# Shaping a minibinder for an Imm43 family immunity protein

A tyrosine near the end of the target chain is the landmark of this site, where both helices of a 68-residue minibinder rest against it. The target is a bacterial Imm43 family immunity protein.

Target sequence: MKYYELYEKYKRSAYFFYSEENKIDRFDFFKGKQVASDDPIIYEVDKIDTYLEKYDYLPVADGPPLVSKRFREVLEHLEKEGQIAYLRAKIIAENGEINDNYFAMVLLKTFKGIDFEKSVVKKDSSGTIQIQKLFLTENFMLNSSICRLEEKESVIIVNEEFKKLSLKHNLKGMDFVEEGYSIYTNL

Starting binder: MEKYVSEDDIKEFLQSIVDEIKRFKADVSIVAERNGGRTLTPDQLRRLISLLTLTIAKMIFDFEYENQ

The predicted pose of the binder on its target:
Amino acid sequence: MKYYELYEKYKRSAYFFYSEENKIDRFDFFKGKQVASDDPIIYEVDKIDTYLEKYDYLPVADGPPLVSKRFREVLEHLEKEGQIAYLRAKIIAENGEINDNYFAMVLLKTFKGIDFEKSVVKKDSSGTIQIQKLFLTENFMLNSSICRLEEKESVIIVNEEFKKLSLKHNLKGMDFVEEGYSIYTNL
Amino acid sequence: MEKYVSEDDIKEFLQSIVDEIKRFKADVSIVAERNGGRTLTPDQLRRLISLLTLTIAKMIFDFEYENQ
């Protein structure tokens, strides 16, 4: 089975940041559990540009992924199967402009998956893992198509089914990095 | 008592940033070689800078997560 690290691919150098105004601790989104909120999850960006609504997966540096309604619709089976949940999101630009057409994606599955014999990994004194080359153990995701790595929860892995469906429907904003490959050479 | 981040942890984290920049530099040379060893296109340059920036931001986030 082929696996991919899911990375962001936007038109310009823009990053959406988890707002300090949120009541929910951003780290709660990385634990493979449902997160409940009555209020939209607030993200901040420098400006709302003309490219934004052409993209289905937005570059977020420090919070849950920010995805379009179309992303949610195309991947509806993952929501029904309990792999993904969604919260309303609100994007606020520095000039005060607001876009609320996006969702915070809550990933509900976390698995151990790093093949430490094949991977090139460095572990520092704080316990943080730095992955220089990533290889994954066979069938680590079981029946899931998307998960976070338990060894490094900021890493999102998808399978071939996820990639094929995303490409078939031309979902924009995702880069699929193969095992062992560098994000910098995967242009 | 409030938790403090050790000087050694900070130095190690900063070294990991340096190491990432070195990996970026080496990999950029591979992309330039695909272009005949001359230059990057403006779109390639923008994209590579965006990837490095996003990666560093995620590394900062991971450091904060481990030290919460």

All structures and binding outcomes here are computer predictions, with nothing measured in a laboratory.

That tyrosine is target Y184. The binder's first helix also reaches a target loop around S125, while the second runs past target Y7 and Y15 toward F27 and K152. Each design is made from the running best, and its mutations are carried forward only if it is predicted to bind better.

## L54V and Q68W

Binder L54, in the second helix, lies against target Y7, E8, Y15 and A61, and the binder's last residue, Q68, touches target F27. What happens with a smaller valine at 54 and a larger tryptophan at 68?

The design is predicted to bind worse. The model cannot place it reliably, so its contacts are unknown. Valine may be too short to fill the leucine's space, but the tryptophan could also be responsible.

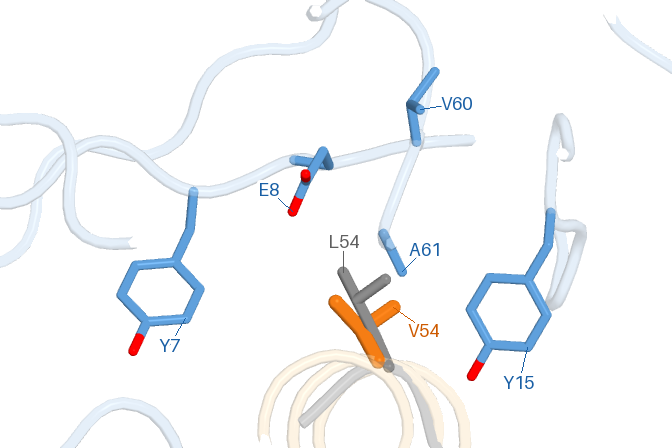
L54V beside target Y7, E8, Y15 and A61, with the old side chain gray, the new one orange and target residues blue. The close-ups each come from a single predicted structure, whose polar contacts are dashed; some don't hold up in repeat predictions, and the text doesn't count them.

## D8K and R38G

Neither binder D8, in the first helix, nor R38, in the connecting loop, keeps a steady hold on the target. Does it matter if they become lysine and glycine?

The modelled interaction gets far stronger, and this design becomes the running best. K8 now touches target S125, while G38 makes no lasting contact. A positive charge may suit the neighborhood of target D124, and glycine may ease the turn between the helices, but their contributions cannot be separated.

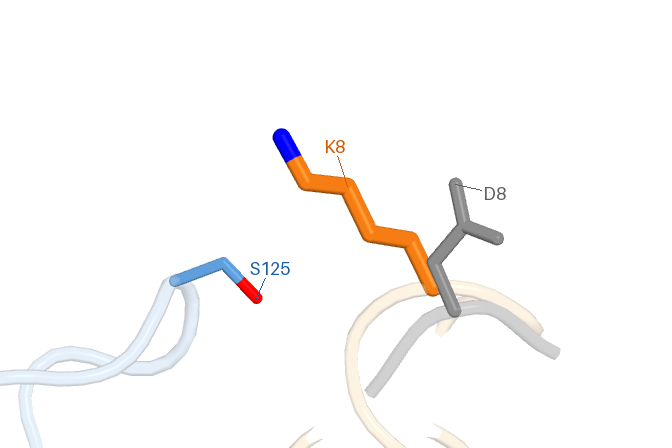
D8K next to target S125.

## E20D and D62P

Binder E20 lies against target Y184 and hydrogen-bonds to it, while binder D62 forms a salt bridge with target K152 and a hydrogen bond with S154. What follows from shortening the first and making the second proline?

Predicted binding is far worse, with no trustworthy placement on the target. Proline cannot make the aspartate's polar contacts and tends to disrupt helices, and D20 may fall short of Y184. Either could account for the loss.

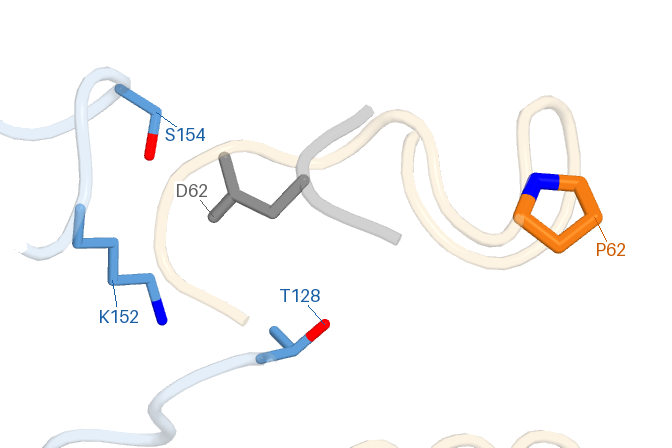
D62P laid onto the earlier design's pose, near target T128, K152 and S154.

## Y65I

Late in the second helix, binder Y65 rests on target F27, F30 and E153. How does isoleucine fare there?

The modelled interaction gets weaker. I65 still meets both phenylalanines but no longer reaches E153, which suggests that a long aromatic side chain covers this patch better than a short, branched one.

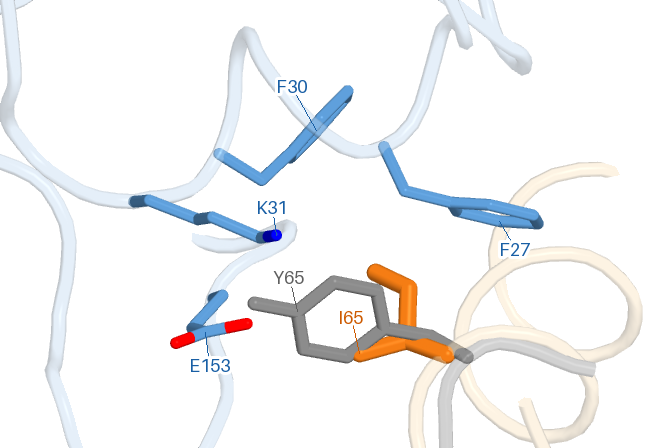
Y65I among target F27, F30, K31 and E153.

## E12Q and F63Y

Binder E12 hydrogen-bonds to the side chain and backbone of target S125, and binder F63 only grazes target S126 and T128. What if the first loses its charge and the second gains a hydroxyl?

Predicted binding is about the same. Q12 merely brushes target D124 and S125, and Y63 has no consistent partner. The lost hydrogen bonds appear to be worth little, perhaps because water can replace them.

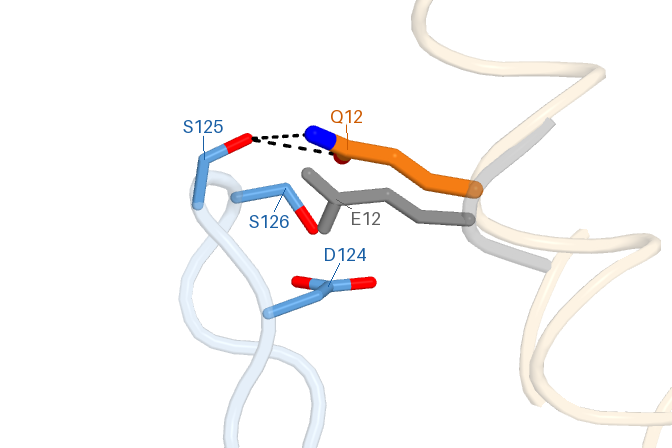
E12Q beside target D124, S125 and S126.

## L51I

Binder L51, in the second helix, sits against target I183 and Y184. Does moving its branch point make a difference?

Hardly any, in the prediction. I51 touches the same residues, so this hydrophobic spot seems to accept either shape.

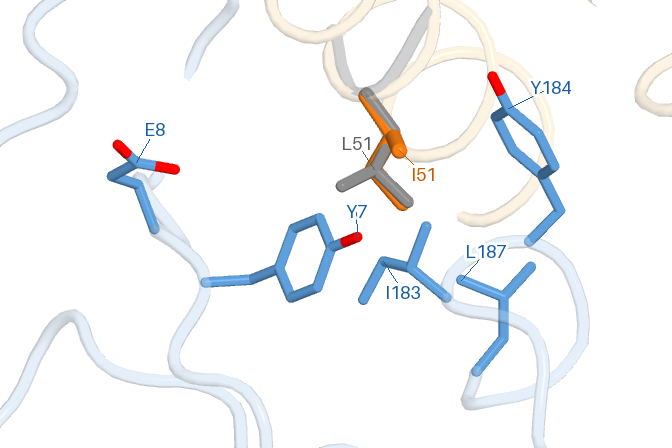
L51I with target Y7, I183 and Y184.

## D9S and L48M

Binder D9 hydrogen-bonds to target S125 and touches S126, while binder L48 lies against target Y184 and L187. How do serine at 9 and methionine at 48 compare?

The modelled interaction holds about level. S9 lets go of the target loop, and M48 keeps the leucine's partners, as might be expected of a flexible hydrophobic residue of similar size.

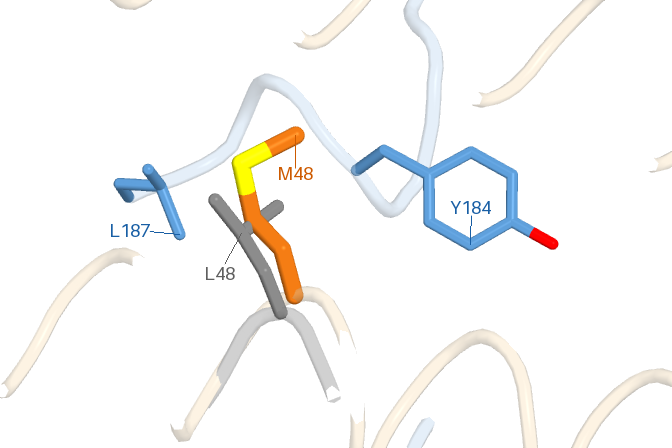
L48M against target Y184 and L187.

## K8L and D62Y

Binder K8 touches target S125, and binder D62 pairs with target K152 and S154. What comes of trading these charges for leucine and tyrosine?

This design is predicted to bind far worse. L8 scarcely reaches S125, and neighboring binder D9 loses its contacts. Y62 leans on target F30 and S154, but the salt bridge and hydrogen bond are gone. Both designs that replace D62 fare badly, which points to that aspartate, although each carries a second mutation.

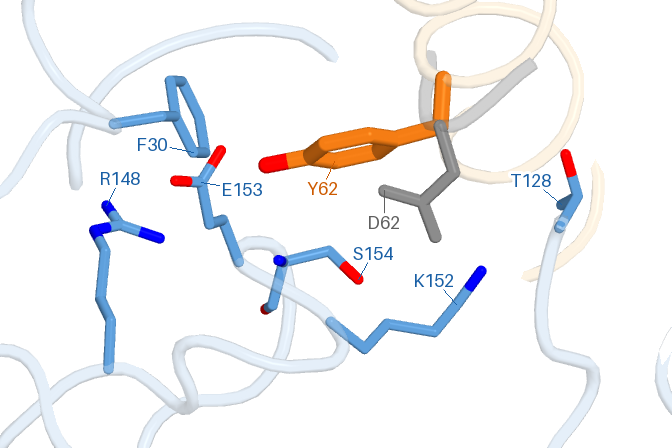
D62Y near target F30, K152 and S154.

## F24Y

From the first helix, binder F24 presses against target Y184. What does an added hydroxyl do?

It leaves predicted binding essentially unchanged. Y24 keeps the contact without gaining a hydrogen bond to the target, while binder L52 slips off Y184. The ring probably does the same job in both residues.

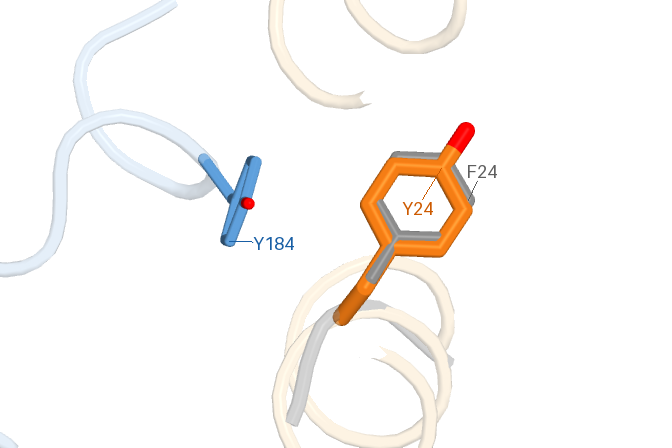
F24Y next to target Y184.

## F63W

Binder F63, in the second helix, skims target S126 and T128. Does a larger ring change the picture?

The design is predicted to bind about as well as the running best. W63 still only skims those residues, along with target D124, so the position appears peripheral.

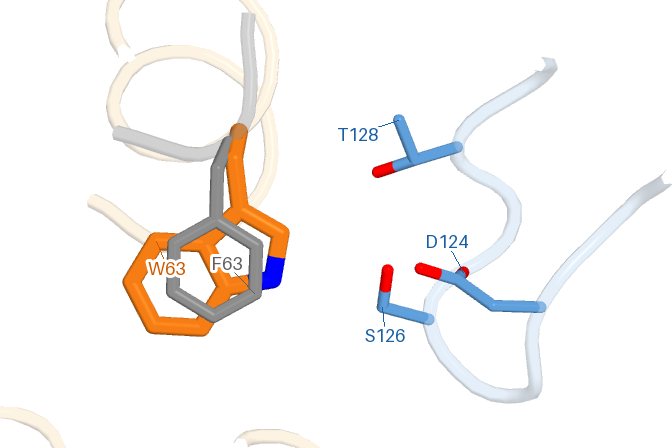
F63W near target D124, S126 and T128.

## T55E

In the running best, binder T55 makes only glancing contact with target Y184. What happens with glutamate in this part of the second helix?

The modelled strength stays much the same, although E55 hydrogen-bonds to target Y7 and lies against I183. The cost of drawing a charge out of water may offset the new contacts.

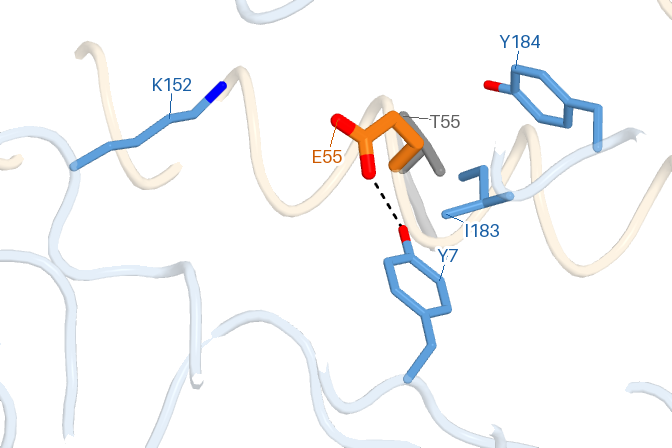
T55E among target Y7, K152, I183 and Y184.

## A57Y

Binder A57, also in the second helix, just reaches target A61. How does a much bulkier tyrosine fare?

It is predicted to bind better, and A57Y joins the running best. Y57 lies against target Y15, F17 and A61. Its ring probably covers an aromatic patch that alanine leaves exposed.

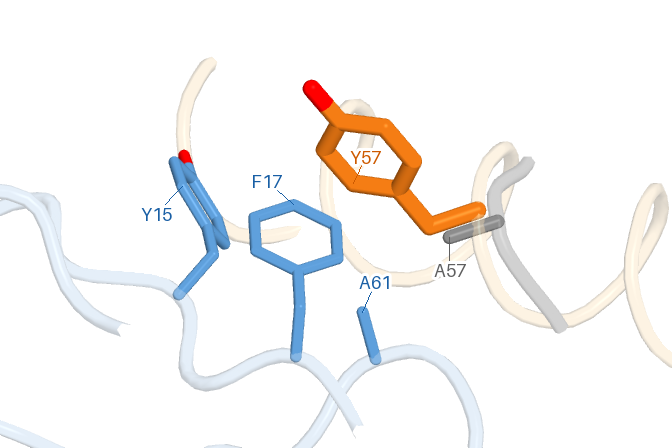
A57Y with target Y15, F17 and A61.

## T55K and K58R

Binder T55 now hydrogen-bonds to target Y7 and touches I183. Binder K58 rests on target Y7, forms a salt bridge with E8 and hydrogen-bonds to the backbone of V60. What do lysine at 55 and arginine at 58 bring?

The modelled interaction gets stronger, and both mutations are carried forward. K55 still touches I183 and R58 keeps the bonds to E8 and V60, while neither contacts Y7. Small shifts occur along the first helix, but the contacts do not clearly explain the gain.

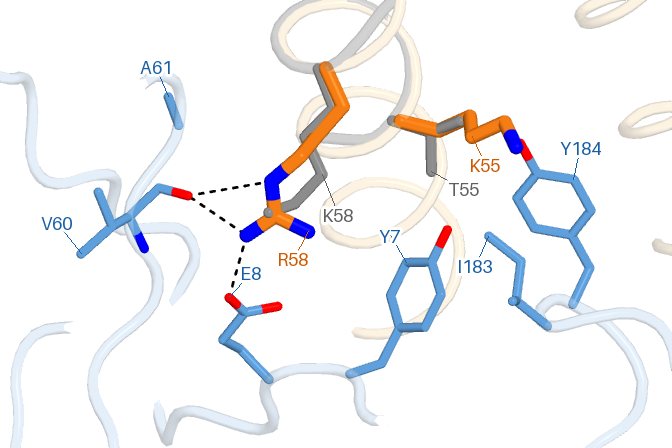
K58R and T55K near target Y7, E8, V60 and I183.

## F61N

Binder F61 nestles among target R26, F27, F30 and D62. What if a small, polar asparagine takes its place?

Predicted binding barely moves. N61 gives up the phenylalanines, keeps target D62 and hydrogen-bonds to R26, while binder E66 gains a salt bridge with target K152. These polar contacts may make up for the lost packing.

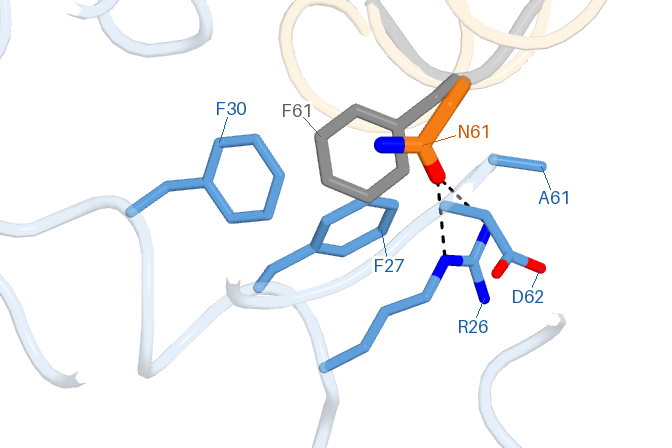
F61N among target R26, F27, F30 and D62.

## D9A and R58K

Binder D9 hydrogen-bonds to target S125 and the backbone of S126, and binder R58 holds target E8 and V60. What results from alanine at 9 and a return to lysine at 58?

There is no clear change in predicted binding. A9 loses the loop contacts, and K58 makes the same bonds as arginine. This hints that K55 matters more than R58 in the earlier gain, though no design isolates it.

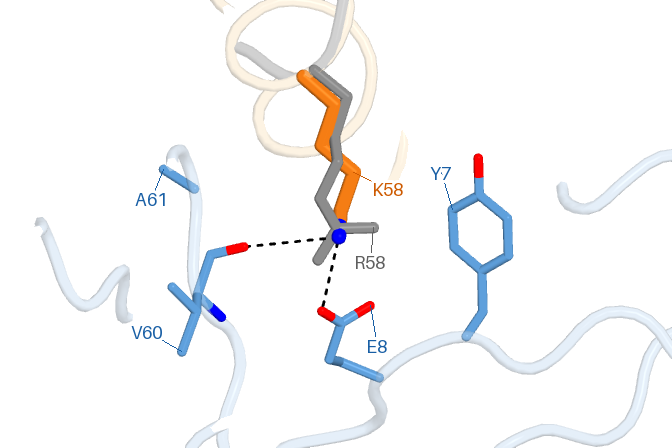
R58K beside target Y7, E8, V60 and A61.

## E12L

Binder E12 hydrogen-bonds to target S125 but sits against the like-charged target D124. How does leucine compare?

The modelled interaction is about as strong as before. L12 hardly reaches either residue, and binder K8 and D9 lose some of their grip on the loop. As with E12Q, the bonds may be worth little, or relief of charge repulsion may balance their loss.

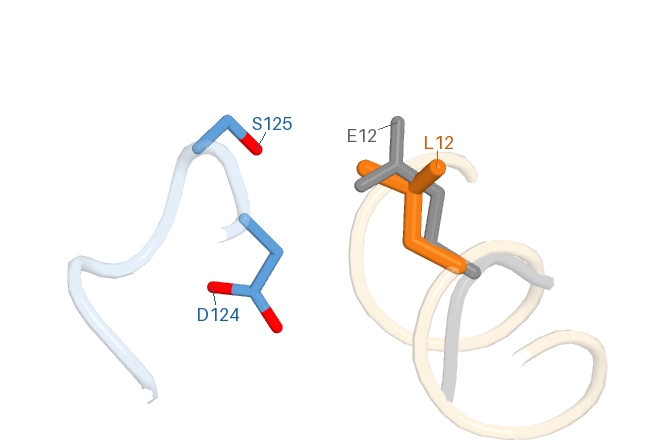
E12L next to target D124 and S125.

## Which design ranks highest?

The overall best carries D8K, R38G, T55K, A57Y and K58R. It is predicted to bind far better than the start, with a confidently modelled interface.

Final binder: MEKYVSEKDIKEFLQSIVDEIKRFKADVSIVAERNGGGTLTPDQLRRLISLLTLKIYRMIFDFEYENQ

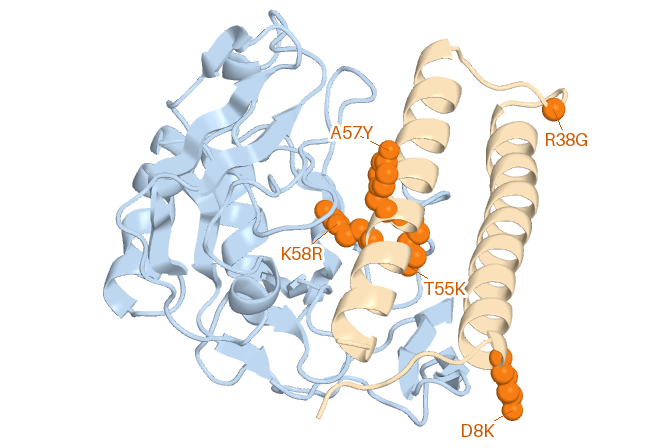
The whole final complex, with the target pale blue, the binder pale orange and side chains that differ from the start as orange spheres.

## What does this target want from a binder?

The predictions favor a second helix that lays hydrophobic side chains along the target's aromatic residues. The clearest cases are tyrosine at binder 57, against target Y15 and F17, and tyrosine at 65, against target F27 and F30. Binder L54 meets target Y7 and Y15, and appears worth keeping. Binder 24, 48 and 51 surround target Y184 and tolerate similar side chains: aromatic at 24, hydrophobic at the other two.

Among polar contacts, the favored designs keep binder D62 for target K152 and S154, binder E20 for target Y184, and lysine or arginine at 58 for target E8. Binder K8 with G38, and K55 with R58, improve predicted binding as pairs. Binder 9, 12, 61 and 63 accept the substitutions tried.

The predictions argue against isoleucine at 65. Less certainly, because these mutations come with partners, they also discourage shrinking L54 or replacing binder D62 with proline or a bulky ring.